Designing a minibinder against GTP-dependent dephospho-CoA kinase

How does a small helical protein grip a surface where greasy and polar side chains sit side by side? That is the problem posed by this mostly helical site on the GTP-dependent dephospho-CoA kinase of Candidatus Hadarchaeia. Covering hydrocarbon is generally favorable, but any polar group stripped of water along the way needs a new partner.

The target sequence: MLIFMVEDRLLRLPESLRPLLQQPLGRLFSSFSEVVEHLRKIKPARLVTVGDTVTSSFLHAGIKPDVVIVDLKAMRSPIDEKTRSLIDSFSGSVVRVKNPAATITPELWAAIKAAKPPVKIVVEGEEDLATIPAVISSPDGAVVVYGQPRAGLVLVEVDEKKRQEMRDILSKFVG

The starting design, a 70-residue minibinder: SDEAFEEVYRFASENFPGVDRDEARAIYDHLRRTGLLEAFREVVRRGDEDLGWQYAFIMDAVLAAIIWNQ

Structure prediction before any mutation:
């Protein structure tokens, strides 16, 4: 291959691209119960969660994701302490990576690409952009769930069209 | 206590129309098991809207578990 793979470079989110990422990358649900009802019907090949809050919701519900991507920064309240405790109890391989805010690092790519469920990827930095490499690296019929601030929960059903959409977004990153 | 349960049921009913007493019991038991019950009661007593929304989110997860196990 004569081109550089995007996963070999540190990619930075340009400020001009932020409005695009404020749009849901998949179907927006207003409640966690609606997400779970949908998941029960489609029976995804793999469940990936991105973010401490989304991950803790699945664990509170007794639903174990295959891949969890978290940063574990919130420690201010009993709810935050319980969130950390639930995620700490997640049984699976643990991979730690660095991912500064507004970036997608080669470390993050490598961890997601090599994930063998069950696995917890702990991000030093910010994990919110991890949805993009998670979709690209997931098989058809997988689901990636993340939180959209002030809007709800977004569920991405992975197929080749969705993977290509994510690659198109990454082509606009700087790196 | 019975008072703590009724507080959970009332709060859950306000946030999730149609919740029944069995569902409220599941929420109550979950808050007890996770050690969050007394913190929840204080949040309700103070009228803390931000933390109240976080507890509603946990309650939604418990209700979702019921759906999941059907």
């Amino acid at each position: 291959m004569l081109i550089f793979m995007v996963e070999d470079r540190l990619l930075r989110l340009p400020e001009s691209l932020r409005p695009l990422l404020q749009q849901p990358l998949g179907r927006l649900f207003s409640s966690f119960s609606e997400v779970v009802e949908h998941l029960r019907k489609i029976k995804p090949a793999r469940l990936v969660t991105v973010g401490d809050t989304v991950t803790s919701s699945f664990l509170h519900a007794g639903i174990k994701p295959d891949v969890v991507i978290v940063d574990l920064k919130a420690m201010r309240s009993p709810i935050d302490e319980k969130t950390r405790s639930l995620i700490d109890s997640f049984s699976g391989s643990v991979v730690r990576v660095k991912n500064p805010a507004a970036t997608i690092t080669p470390e993050l790519w490598a961890a997601i690409k090599a994930a063998k469920p069950p696995v917890k990827i702990v991000v030093e930095g910010e994990e919110d952009l991890a949805t993009i490499p998670a979709v690209i690296s997931s098989p058809d019929g997988a689901v990636v769930v993340y939180g959209q601030p002030r809007a709800g929960l977004v569920l991405v059903e992975v197929d080749e069209k969705k993977r290509q959409e994510m690659r198109d977004i990454l082509s606009k990153f700087v790196g | 206590s019975d008072e703590a349960f009724e507080e959970v049921y009332r709060f859950a009913s306000e946030n999730f129309p149609g919740v029944d007493r069995d569902e409220a019991r599941a929420i109550y038991d979950h808050l007890r098991r996770t050690g969050l019950l007394e913190a929840f009661r204080e949040v309700v007593r103070r009228g803390d809207e931000d933390l109240g929304w976080q507890y509603a989110f946990i309650m939604d997860a418990v209700l979702a578990a019921i759906i999941w196990n059907q």

All structures and binding outcomes here come from calculation, not from experiment. Each round mutates the binder and compares the result with the best design so far.

Round 1. What does T34M, in binder helix 2, do? Prediction: computed binding goes down sharply. T34 rests against target K82, whereas the methionine variant has no reliable bound arrangement. A short polar side chain has become long and greasy, but the contacts do not reveal why that hurts here.

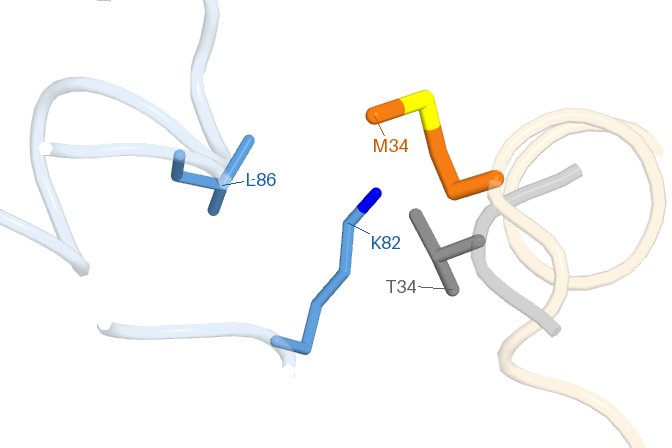
T34M overlaid on the earlier design's pose near target K82 and L86, with the old side chain gray, the new one orange and target residues blue. Only one of the repeated predictions is pictured each time, with dashes for its possible hydrogen bonds; the description keeps to bonds found in a majority of the models.

Round 2. How does I27V + Q54E + I58L + D60E fare? Prediction: it ranks far worse. In binder helix 4, Q54 and I58 normally touch target I79, while D60 hydrogen-bonds to the backbone of target F32 and S33. The variant cannot be placed with confidence. Glutamate may be too long for those bonds, though any of the mutations could be responsible.

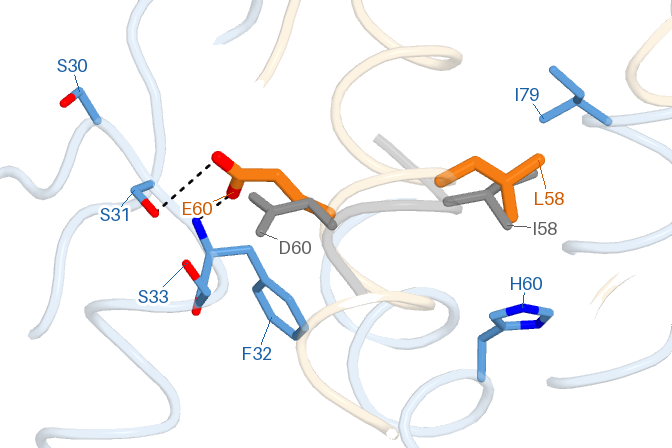
D60E and I58L, with target F32, S33, H60 and I79.

Round 3. What about Q54Y + F57N + D60M + I67H? Prediction: the calculation strongly disfavors it. No convincing complex forms in the model. Methionine cannot make the side-chain hydrogen bonds of binder D60, and the hydrophobic groups lying against target T53 and E37, binder F57 and I67, both become polar. Either change could plausibly loosen helix 4.

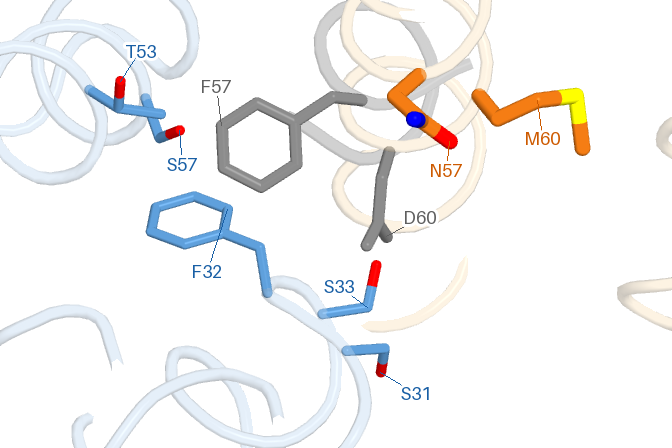
D60M and F57N on the earlier design's pose, beside target F32, S33, T53 and S57.

Round 4. Where does T34W + Q54F + Y55V + F57L rank? Prediction: it is a poorer predicted binder. Binder W34 reaches target L86 and F54 adds target T83, but the smaller V55 and L57 only graze target I79 and T53, respectively. Binder L36 and A39 also lose target P78, and I58 loses target I79. The added rings apparently fail to repay the lost packing.

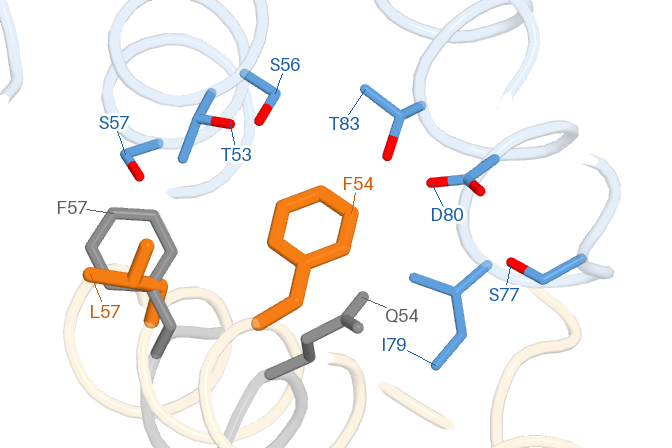
Q54F and F57L among target T53, S57, I79 and T83.

Round 5. What follows from T34M + F57R + I58L? Prediction: computed binding falls steeply. The original residues meet target K82, T53, H60 and I79, but the variant's placement is too uncertain to show what replaces those contacts. The starting sequence remains the best design so far.

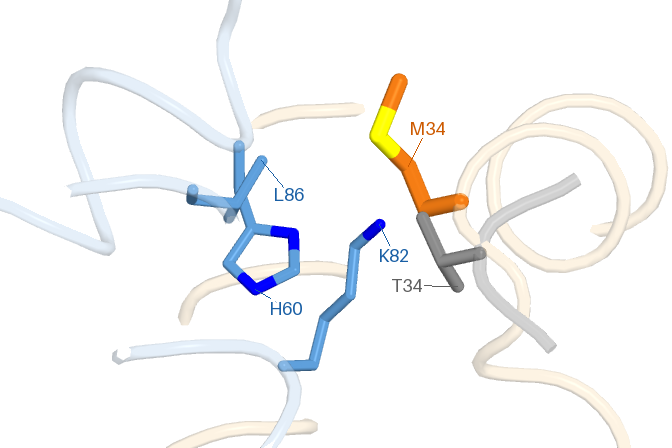
T34M superimposed on the earlier design's pose, with target H60, K82 and L86.

Round 6. How does T34M + A39H + F57R compare? Prediction: it ranks far better, and all three mutations carry forward. Binder M34 touches target L86 and hydrogen-bonds through its backbone to target K82. In helix 3, H39 spans target P78 and I79, where alanine reached only P78, and binder L36 gains I79 too. R57 keeps the contact with target T53. Fuller coverage of I79 may help, though no mutation is isolated. Since T34M alone is disfavored, its effect seems to depend on its company.

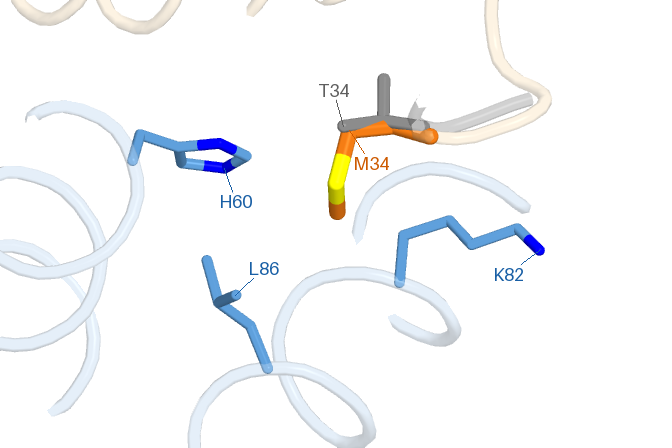
T34M beside target H60, K82 and L86.

Round 7. What happens with Y55W? Prediction: this is a much poorer predicted binder. Binder Y55 leans on target I79, and with tryptophan the model finds no dependable fit. The larger ring system may crowd this spot, so being aromatic is apparently not enough.

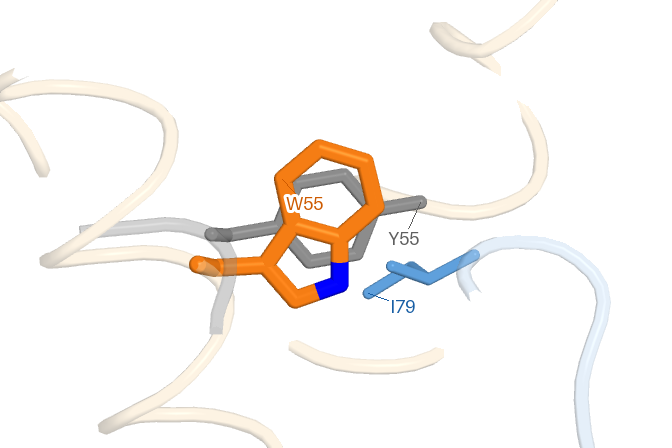
Y55W laid over the earlier design's pose, next to target I79.

Round 8. What is the effect of M34Q + H39R + L51E + I67Q? Prediction: it is heavily disfavored by the calculation. Binder M34, H39 and I67 lie against target L86, P78 and E37, respectively, and L51 skims target I79. The variant's binding mode is unresolved, but more polar side chains probably cost more to pull out of water.

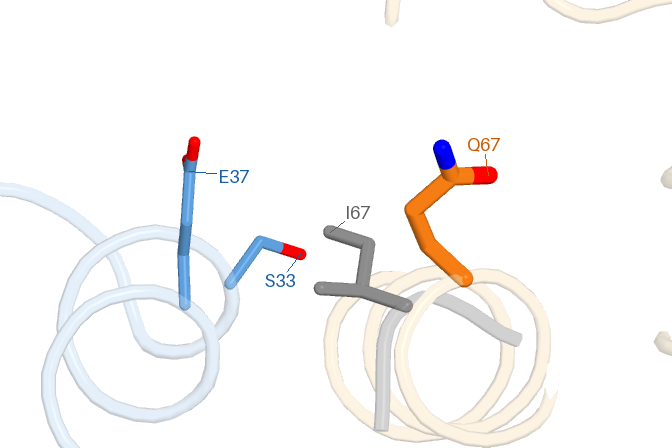
I67Q on the earlier design's pose, near target S33 and E37.

Round 9. What does W53R, in helix 4, do? Prediction: computed binding goes up, and the mutation is kept. Neither tryptophan nor arginine makes lasting contact with the target, so the interface does not explain the gain. A charged side chain may simply suit this part of the binder better.

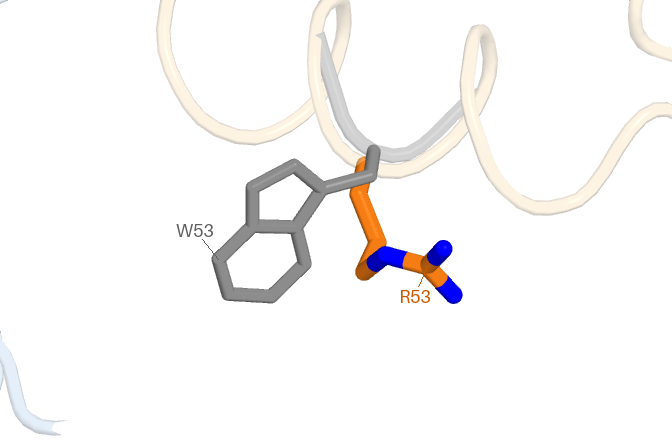
W53R, with no target residue near enough to draw.

Round 10. How about D60N + L63S + A64E + I67E? Prediction: it ranks far worse. Binder N60 merely brushes target F32 and S33, losing aspartate's hydrogen bonds. E64 gains a bond to target S33, but S63 loses a faint contact there and E67 stops packing against target E37. Binder H30, I58 and Q70 lose contacts as well. Backbone NH groups at a helix's start welcome negative charge, which may explain why aspartate suits binder position 60.

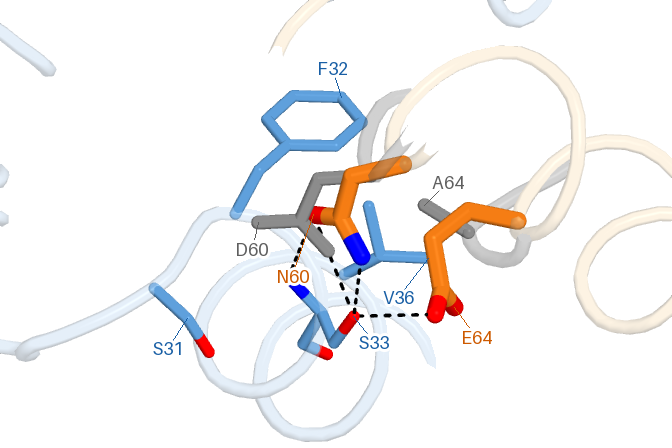
A64E and D60N, with target S31, F32, S33 and V36.

Round 11. Where does L36D + Y55I + W68Y + Q70Y land? Prediction: computed binding drops a long way. Binder L36 normally covers target P78 and K82, Y55 meets target I79, and W68 nestles among target V36, L39, R40 and I63. No trustworthy complex emerges, perhaps because hydrophobic packing is reduced at both ends of the site.

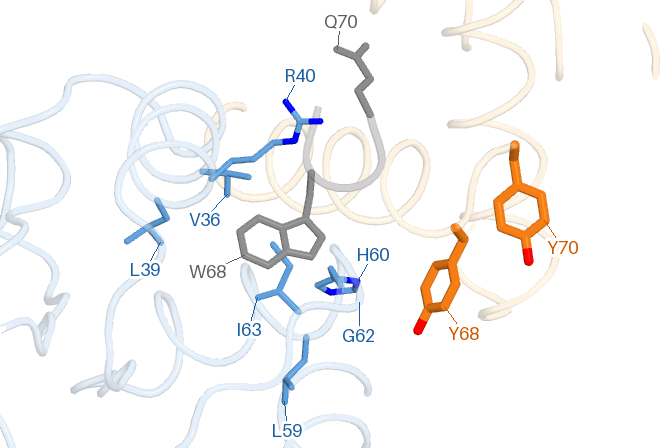
W68Y and Q70Y overlaid on the earlier design's pose, with target V36, L39, R40 and I63.

Round 12. What comes of A64V? Prediction: the calculation disfavors it by a wide margin. The methyl of binder A64 tucks against target F32, S33 and V36, and the valine variant has no clear docking position. There is probably too little room for a branched side chain, and valine is also less suited to a helix.

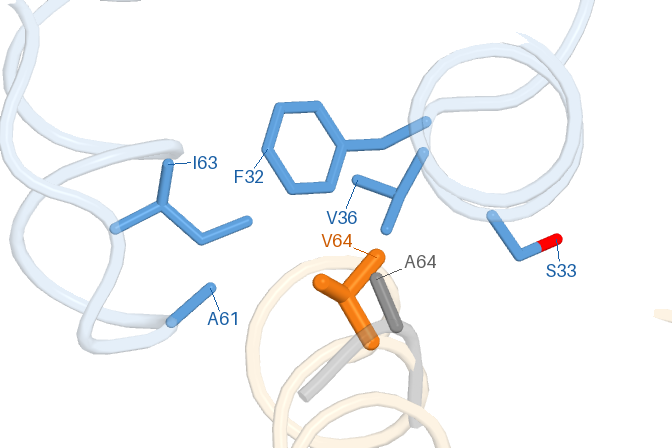
A64V beside target F32, S33 and V36.

Round 13. How does A61V + A65V + I67N perform? Prediction: it is a far poorer predicted binder. Both valines keep the alanines' partners, and binder V61 adds the target's A61. However, N67 lets go of target E37 and R40, while binder M34, I58 and A64 lose target L86, H60 and V36, respectively. The extra bulk may prop the helices apart, although the asparagine could matter too.

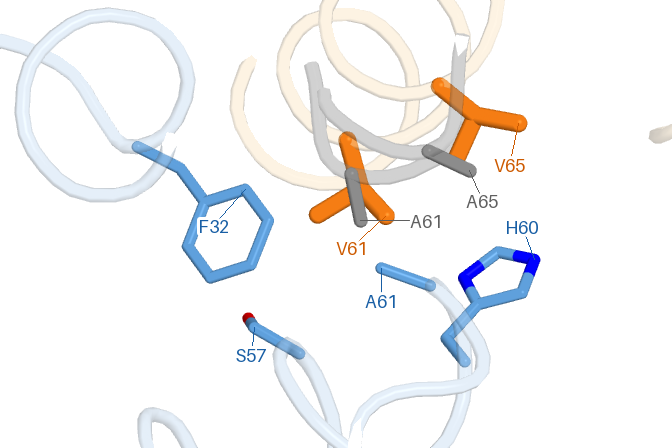
A61V and A65V facing target F32, S57, H60 and A61.

Round 14. What about D20S + R25Q + I27V + L51G? Prediction: it ranks better and becomes the best design so far. Binder position 20, in a loop, and positions 25 and 27, in helix 2, have no persistent target contact before or after. G51, like leucine, only skims target I79. The visible change is at binder R57, which now hydrogen-bonds to target S56, S57 and the backbone of T53. The mutations may together let arginine settle among these oxygen atoms.

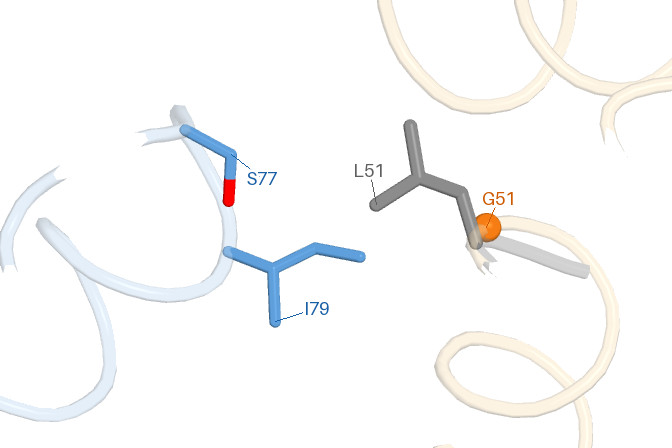
L51G near target S77 and I79.

Round 15. What does W68Y do alone? Prediction: computed binding goes down. Tyrosine still touches target V36, R40 and I63, and its backbone bonds to R40, but it misses target L39. Binder R57 loses its bond to target T53, and I58 and I67 lose packing against target I79 and E37. Tryptophan's broader surface seems to seat the whole helix better.

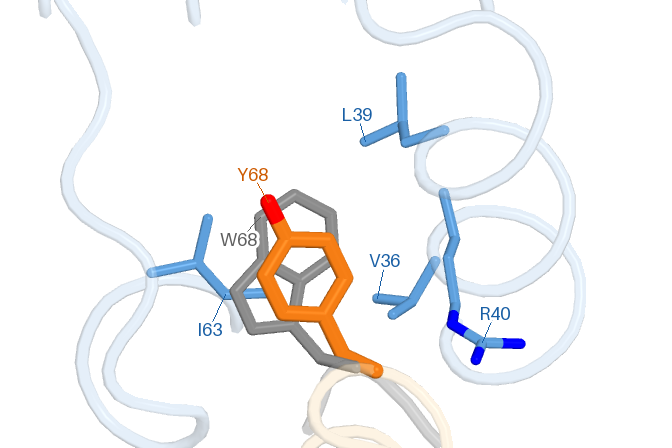
W68Y among target V36, L39, R40 and I63.

Round 16. How does G51V + Q54Y + R57Y + Q70L turn out? Prediction: it ranks much worse. Binder Y57 touches target T53 but makes none of arginine's hydrogen bonds. Target I79 is only grazed by binder Y54 and is released by binder H39. V51 remains marginal, and L70 keeps the backbone bond to target R40. The lost polar network and thinner cover of I79 are the likely costs.

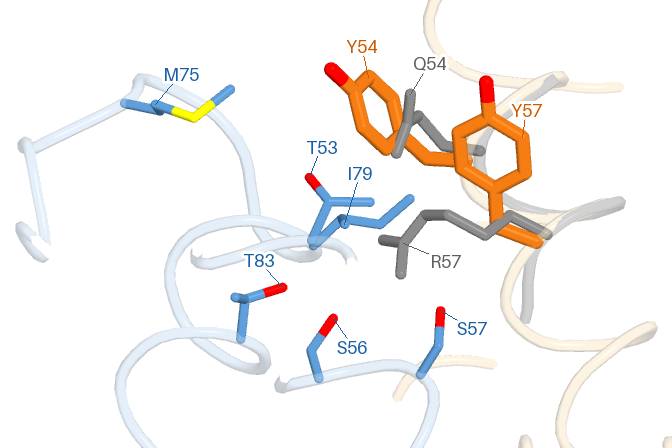
R57Y and Q54Y, with target T53, S56, S57 and I79.

Round 17. What is the effect of I58L alone? Prediction: it is strongly disfavored by the calculation. Binder I58 bridges target H60 and I79, and the leucine variant yields no credible bound structure. The two side chains have the same atoms but branch differently, suggesting that shape matters here. This mutation may also contribute to the drops in rounds 2 and 5.

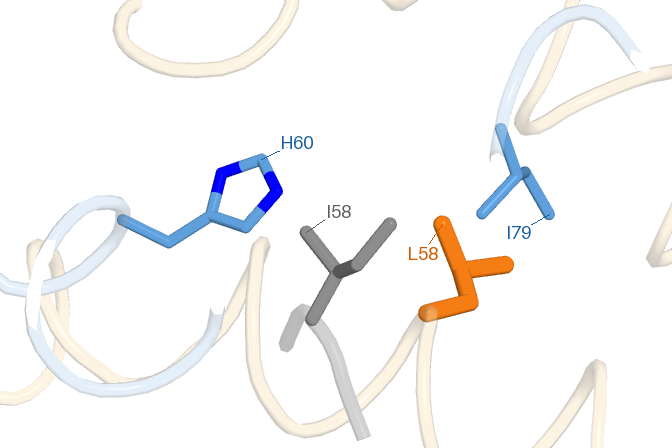
I58L superimposed on the earlier design's pose, beside target H60 and I79.

The best design overall comes from round 14 and carries D20S + R25Q + I27V + T34M + A39H + L51G + W53R + F57R. It ranks far better than the start, and its interface is predicted with confidence.

Its sequence: SDEAFEEVYRFASENFPGVSRDEAQAVYDHLRRMGLLEHFREVVRRGDEDGGRQYARIMDAVLAAIIWNQ

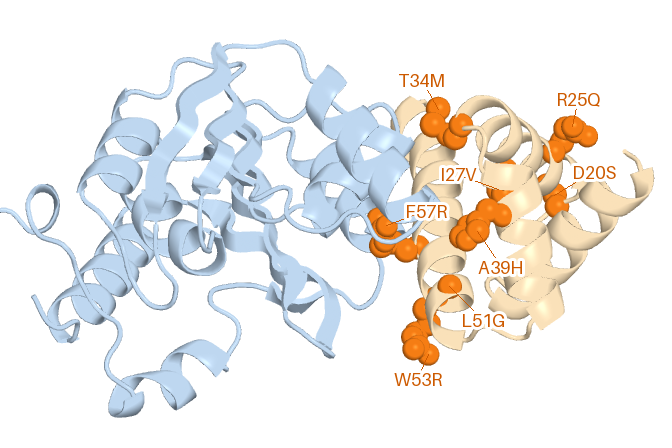
The final complex, with the target pale blue, the binder pale orange and side chains that differ from the start as orange spheres.

So what does this target want? The predictions favor a closely seated helix 4, with alanines at binder positions 61, 64 and 65 facing the patch around target F32, V36 and A61. The evidence for staying small is clearest at 64. They also favor specific hydrophobic shapes: binder Y55 against target I79, I58 between target H60 and I79, and W68 across target V36, L39, R40 and I63.

The favored polar anchors are binder D60, bonding to target F32 and S33, and binder R57, bonding to target T53, S56 and S57, though both are tested only in combinations. Around this core, binder H30, M34, L36, H39 and Q54 cover target H60, P78, I79 and K82, while the backbones of binder I67 and Q70 engage target R40. Positions with little or no contact count too, as the preference for binder R53 shows.

The single mutations to avoid, by these predictions, look deceptively mild: Y55W, I58L, A64V and W68Y. Combinations that remove binder D60 or make binder I67 polar are also consistently disfavored.